Antibody variants against a bacterial DUF4351 domain-containing protein

The helical site on this bacterial DUF4351 domain-containing protein mixes leucines and alanines with acidic and basic side chains. An antibody Fv must cover the nonpolar surface while leaving the neighboring charges with either water or a polar partner.

Target sequence: MPSLAEKLIKQGEKMGEEKGKIEGKQELLIKSLRRKFNITPKEEKTIRSVTDEVKLDAAAEAVLDAKSKDEVLKLLGQ

Starting Fv: VH: EVQLVQSGAEVKKPGASVKVSCKASGYTSDSAIDHWVRQAPGQGLEWIGGIILMVGYAYYRRKFQGRVTMTADTSTSTVYMELSSLRSEDTAVYYCARAVRGRGSKGFPFYYWGQGTLVTVSS VL: DVQVTQSPSSLSASVGDRVTITCRSSQSIRRLSSRTYLSWYLHKPGKAPQLLIYDTSNRASGVPDRFSGSGSGTDFTLTISSLQPEDFATYYCLQSSLLLQTFGQGTKVEIK

All structures and outcomes here come from computational predictions of the interface, not from measurements. HC and LC mark the binder's heavy and light chains, and residues without either label belong to the target. Numbering runs sequentially along each chain. The baseline is the best design so far, initially the starting Fv.

Design 1. Variant HC Lys106Ser/Phe108Glu with LC Ser33His behaves as a weaker binder in the predictions. In the baseline, HC Phe108 rests against Glu61 and Leu64, HC Lys106 grazes Glu61, and LC Ser33 has no consistent partner. The variant has no reliable pose, plausibly because a carboxylate replaces a ring beside acidic Glu61.

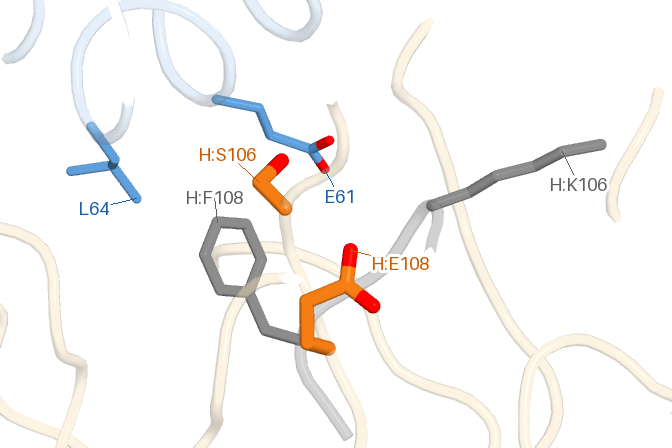
HC Lys106Ser/Phe108Glu is overlaid on the baseline pose, with old side chains gray, new ones orange, and target Glu61 and Leu64 blue. In every panel, a dashed line is a polar contact in that particular model; the discussion ignores those that don't recur across predictions.

Design 2. With HC Val55Asp and LC Ser33Asn included, the binder is expected to underperform the baseline. HC Val55 normally sits against Ser32. Burying an aspartate there may be costly, although the variant cannot be placed with confidence.

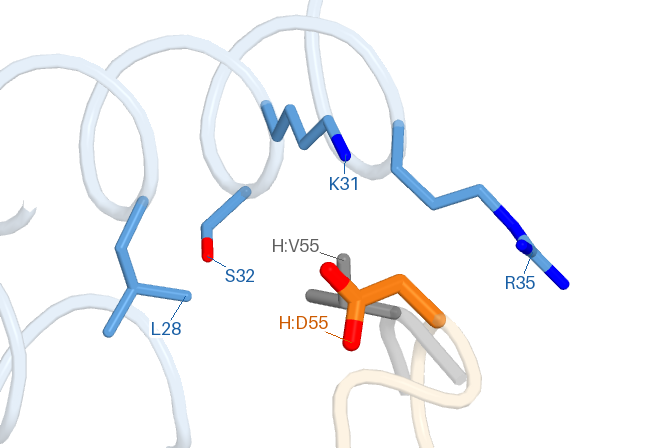
HC Val55Asp is overlaid on the baseline pose near Lys31, Ser32 and Arg35.

Design 3. I'd call HC Ile52Leu with LC Leu98Val neutral for predicted binding. HC Leu52 still meets Leu28, while the shorter LC Val98 keeps Glu61 but loses Ala60. New contacts elsewhere, including a salt bridge from HC Arg62 to Glu17, may compensate. The baseline stays.

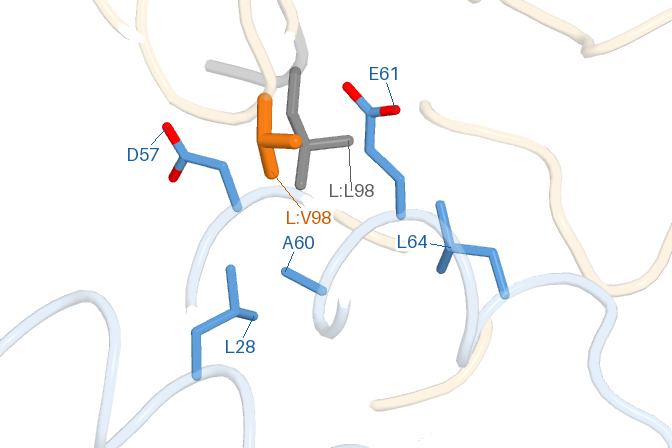
LC Leu98Val is shown with Ala60 and Glu61.

Design 4. In simulations of the complex, HC Met54Ser with LC Leu98Gly is predicted to bind less favorably than the baseline. HC Met54 lies against Ser32 and Lys36 and makes a backbone hydrogen bond to Arg35, while LC Leu98 covers Ala60 and Glu61. Shortening both probably removes useful packing, and no dependable pose emerges.

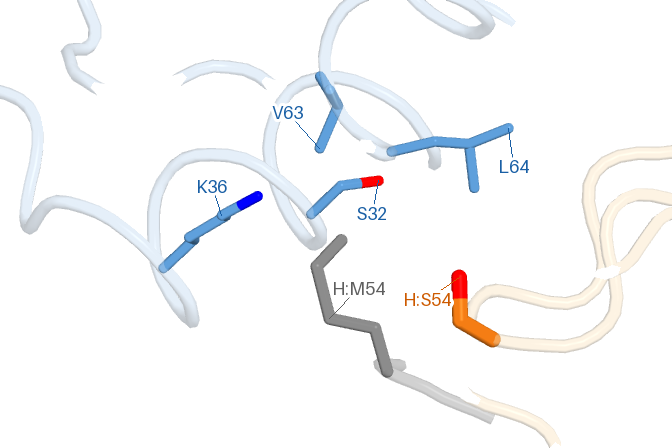
HC Met54Ser is shown with Ser32, Lys36 and Leu64.

Design 5. Variant HC Tyr57Val/Arg101His is predicted to bind about as well as the baseline. In a shifted pose, HC Val57 retains Leu28 and adds Lys31. HC Arg101 forms salt bridges with Glu61 and Asp65, whereas histidine touches and hydrogen-bonds to Asp65, which may partly replace them. Neither mutation is kept.

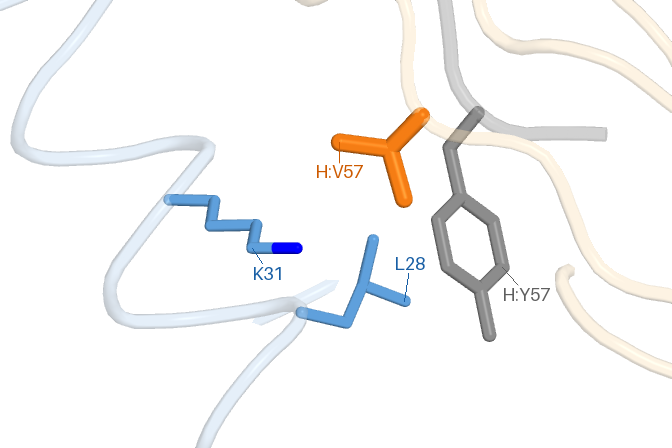
HC Tyr57Val is shown with Leu28 and Lys31.

Design 6. When it carries HC Arg101Tyr and LC Arg35Val, the binder is predicted to fall behind the baseline. Both arginines form salt bridges to Glu61, and LC Arg35 also contacts Ala58. No trustworthy pose results, perhaps because the acidic patch loses both positive partners at once.

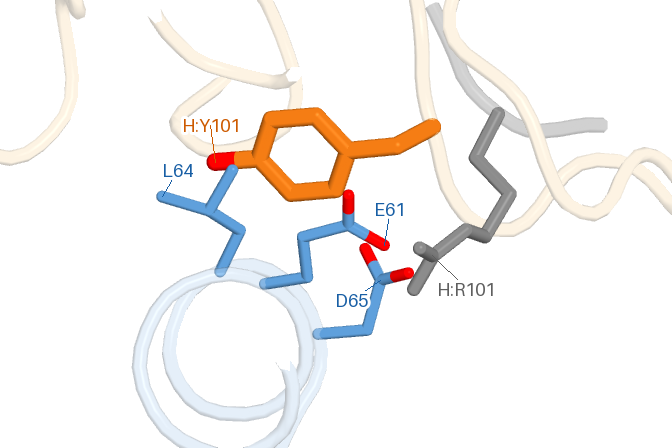
HC Arg101Tyr is overlaid on the baseline pose near Glu61 and Asp65.

Design 7. I'd rate HC Ile52Arg with LC Arg35Asn a draw for modelled binding. The pose shifts, and HC Arg52 keeps Leu28, reaches Leu64 and hydrogen-bonds to the Ala60 backbone. LC Asn35 gives up the Glu61 salt bridge and only skims the surface. Gains and losses may cancel, and the baseline stands.

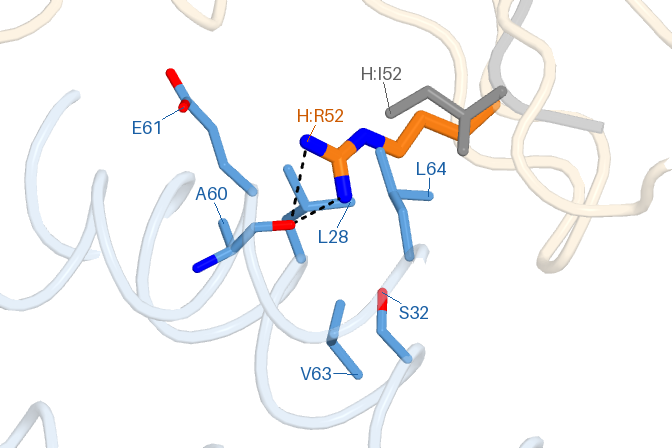
HC Ile52Arg is shown with Leu28, Ala60 and Leu64.

Design 8. In the modelled complex, HC Ile52Asp with LC Tyr37His is predicted to bind less favorably than the baseline. The original residues supply packing against Leu28 and a hydrogen bond to Glu61, respectively. The new pose is uncertain, but aspartate is a poor match for leucine, and histidine may not reach Glu61.

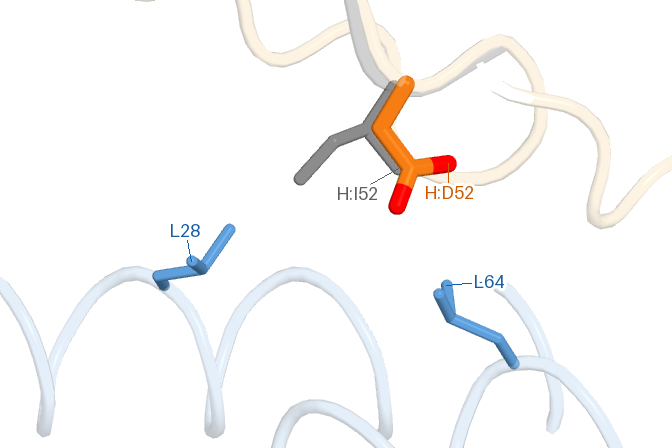
HC Ile52Asp is overlaid on the baseline pose near Leu28 and Leu64.

Design 9. Variant HC Met54Leu with LC Arg35Asn behaves as a greatly improved binder in the predictions. The pose shifts, and HC Leu54 nestles against Arg35 and Leu64 as well as Ser32 and Lys36, without the earlier backbone hydrogen bond. LC Asn35 replaces the Glu61 salt bridge with a hydrogen bond. The branched leucine may fit more snugly, but the asparagine also sits differently than in design 7, so credit cannot be divided. Both mutations enter the baseline.

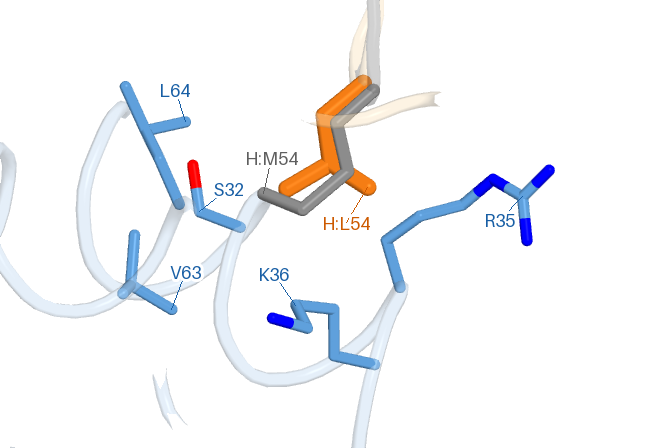
HC Met54Leu is shown with Ser32, Arg35, Lys36 and Leu64.

Design 10. With HC Ser31Ile/Val55Lys included, the binder is expected to fall far below the baseline. HC Ser31 touches Leu64 in the baseline, and HC Val55 lies against Lys31, Ser32 and Arg35. The two basic residues could repel a lysine, though there is no reliable pose to confirm it.

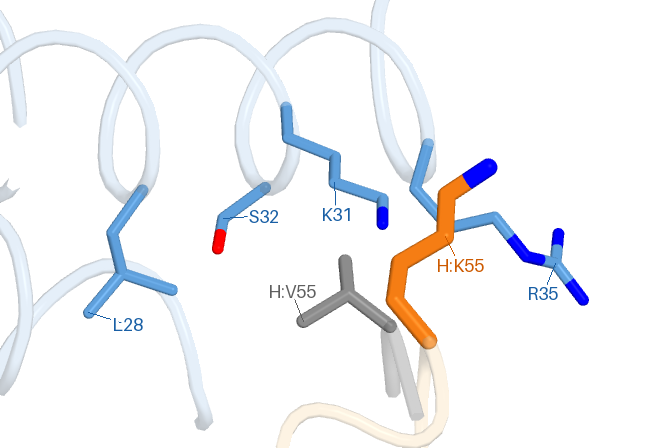
HC Val55Lys is overlaid on the baseline pose near Lys31, Ser32 and Arg35.

Design 11. I'd call HC Phe108Trp with LC Leu32Val a loser for predicted binding. Tryptophan keeps the contacts with Glu61 and Leu64, but HC Ser31 and HC Ile33 both lose Leu64, suggesting that the larger ring displaces its neighbors. LC Val32 also drops a faint contact with Val54.

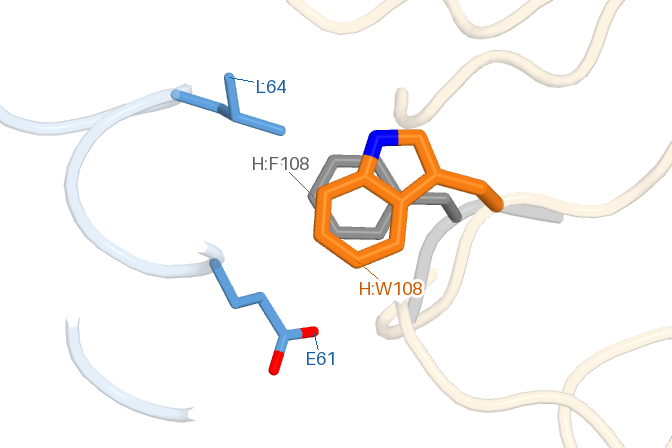
HC Phe108Trp is shown with Glu61 and Leu64.

Design 12. In simulations, HC Asp30Tyr/Arg101Tyr is predicted to bind far less favorably than the baseline. HC Asp30 has no lasting target contact, while HC Arg101 pairs with Glu61 and Asp65. As in design 6, the variant lacks a credible pose, suggesting that a bulky neutral ring suits these acids poorly.

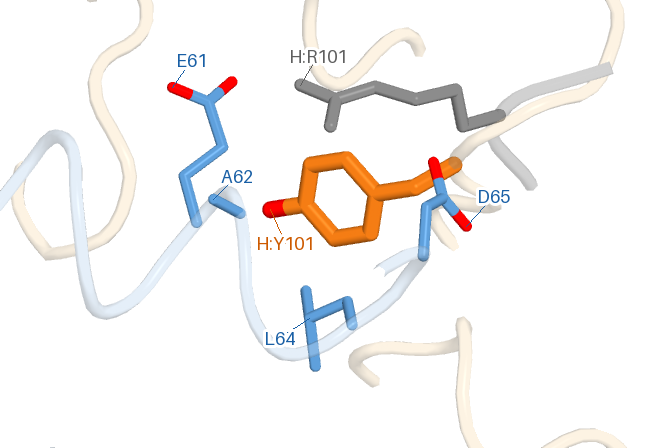
HC Arg101Tyr is shown with Glu61, Leu64 and Asp65.

Design 13. Variant HC Leu54Tyr with LC Ser33Asn is predicted to be a severely compromised binder. LC Ser33 only brushes Val54, whereas HC Leu54 fits among Ser32, Arg35, Lys36 and Leu64. Tyrosine may be too large for that space, but its placement is unresolved.

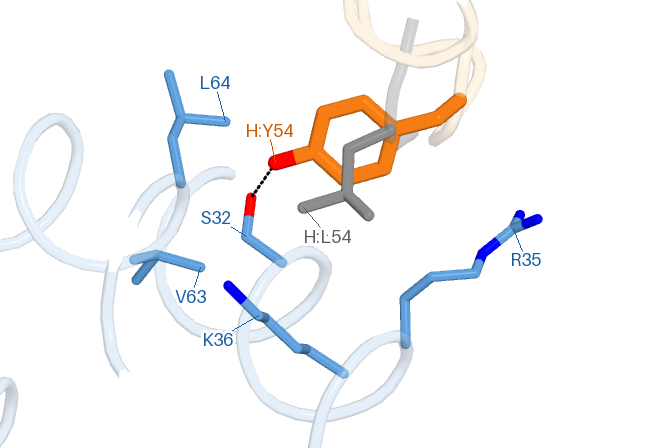
HC Leu54Tyr is shown with Ser32, Arg35, Lys36 and Leu64.

Design 14. With HC Ser31Gly and LC Ser34Leu/Ser97Thr included, the binder is expected to outbind the baseline. HC Gly31 touches Leu64 less than serine does, LC Leu34 gains a glancing contact with Val54, and neither residue at LC 97 engages the target steadily. These contacts do not explain the gain. All three mutations are carried forward.

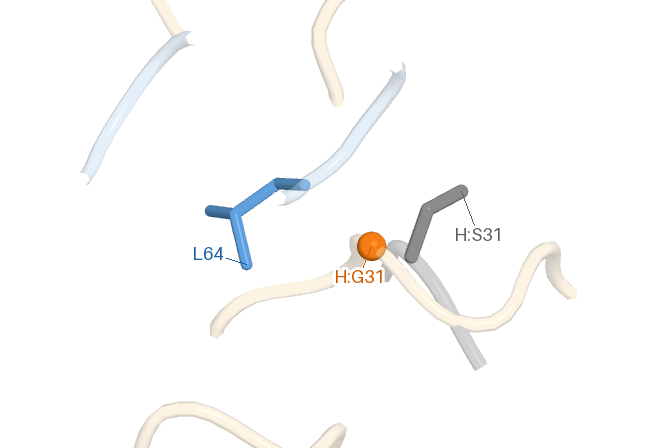
HC Ser31Gly is shown with Leu64.

Design 15. I'd call HC Leu54Asp/Phe108Gly a heavy loss for predicted binding. Both original side chains press against Leu64 and its surroundings. Replacing one with a charge and removing the other probably strips away central nonpolar packing, and no convincing pose remains.

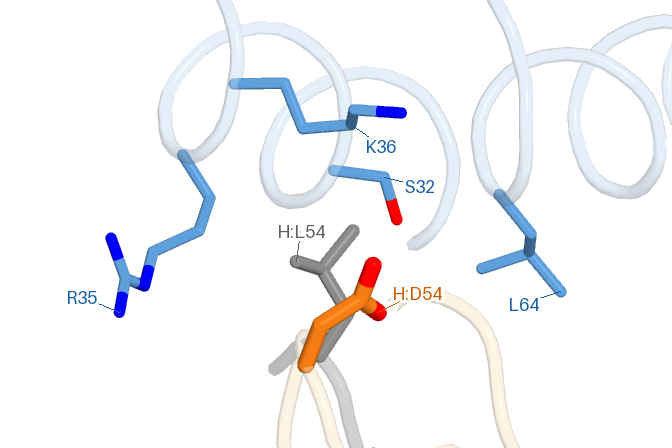
HC Leu54Asp is overlaid on the baseline pose near Ser32, Arg35, Lys36 and Leu64.

Design 16. In the computed complex, HC Phe108Ile with LC Leu98Tyr is expected to bind far less favorably than the baseline. The variant's pose is uncertain. Isoleucine may fail to reproduce the flat ring's cover over Glu61 and Leu64, while tyrosine may crowd the space that LC Leu98 fills at Ala60 and Glu61.

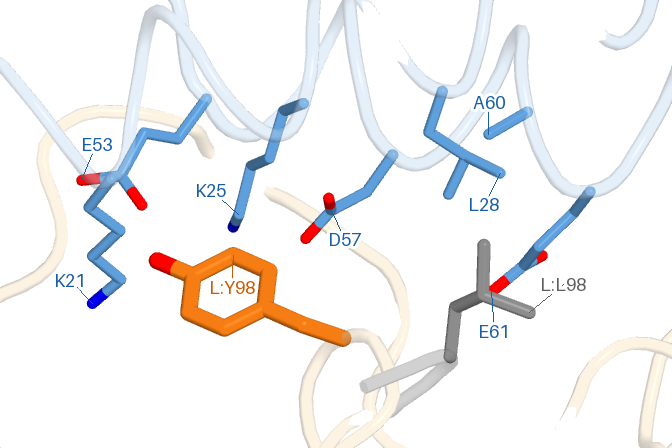
LC Leu98Tyr is overlaid on the baseline pose near Asp57, Ala60 and Glu61.

Design 17. Variant LC Ser33Gly/Leu99Phe behaves as an improved binder in the predictions. LC Leu99 meets only Lys25, whereas phenylalanine also reaches Leu28 and Asp57. LC Gly33, like serine, just grazes Val54. Elsewhere, HC Arg101 gains packing against Asp65 and HC Val55 loses Arg35. The ring's wider coverage is a plausible cause, though it is not tested alone. Both mutations join the baseline.

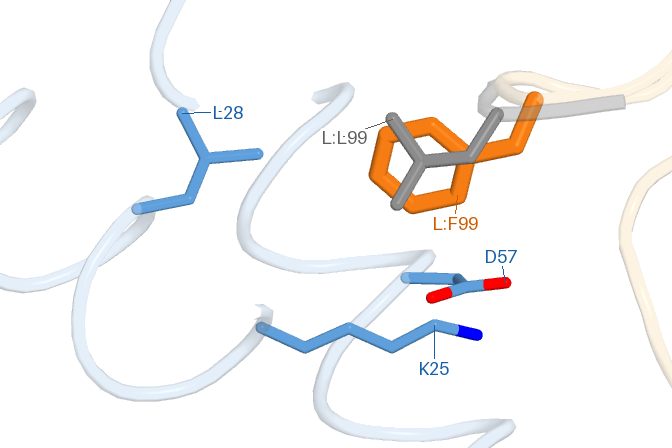
LC Leu99Phe is shown with Lys25, Leu28 and Asp57.

Design 18. When it carries HC Phe108Tyr and LC Leu34Asp, the binder is expected to underperform the baseline. Tyrosine keeps the ring's packing and adds hydrogen bonds to Asp65 and the Glu61 backbone. However, LC Leu34 now rests on Val54 and Asp57 in the baseline, and aspartate loses both. That loss, or the cost of burying a hydroxyl, may outweigh the new bonds.

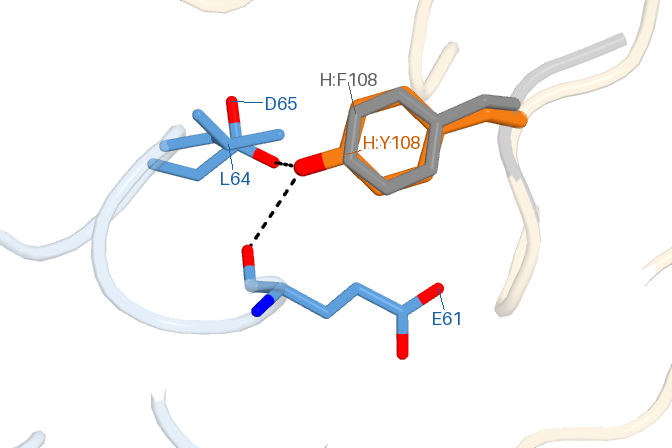
HC Phe108Tyr is shown with Glu61, Leu64 and Asp65.

The best overall is design 17, predicted to bind far better than the starting Fv. It carries HC Ser31Gly/Met54Leu and LC Ser33Gly/Ser34Leu/Arg35Asn/Ser97Thr/Leu99Phe, and its interface is modelled with confidence.

Final Fv: VH: EVQLVQSGAEVKKPGASVKVSCKASGYTSDGAIDHWVRQAPGQGLEWIGGIILLVGYAYYRRKFQGRVTMTADTSTSTVYMELSSLRSEDTAVYYCARAVRGRGSKGFPFYYWGQGTLVTVSS VL: DVQVTQSPSSLSASVGDRVTITCRSSQSIRRLGLNTYLSWYLHKPGKAPQLLIYDTSNRASGVPDRFSGSGSGTDFTLTISSLQPEDFATYYCLQSTLFLQTFGQGTKVEIK

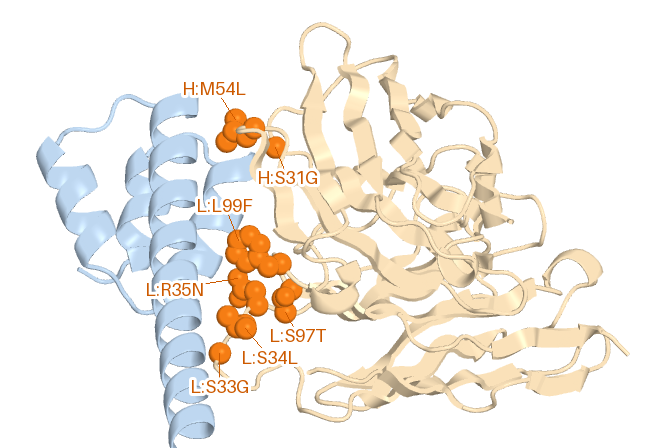
The whole final complex is shown with the target pale blue, the binder pale orange, and side chains that differ from the start as orange spheres.

For this target, the predictions favor closely fitted nonpolar side chains around Leu64 and Leu28. HC Ile33, HC Leu54 and HC Phe108 cover the former, while HC Ile52, HC Tyr57 and LC Phe99 cover the latter. HC Val55, LC Leu34 and LC Leu98 extend the packing. At the acidic patch, the favored arrangement is HC Arg101 bridging Glu61 and Asp65, with LC Asn35 and LC Tyr37 donating hydrogen bonds to Glu61. In the combinations tried, there is room for leucine or arginine at HC 52, valine at HC 57 or LC 98, and histidine at HC 101.

The predictions disfavor designs with serine, aspartate or tyrosine at HC 54, either charge at HC 55, tyrosine at HC 101, glycine or tyrosine at LC 98, or aspartate at HC 52 or LC 34. Every design that replaces HC Phe108 also ranks lower. Because the mutations come in groups, each of these preferences is an inference, but together they favor matching side-chain size on the nonpolar surface and keeping polar partners on Glu61 and Asp65.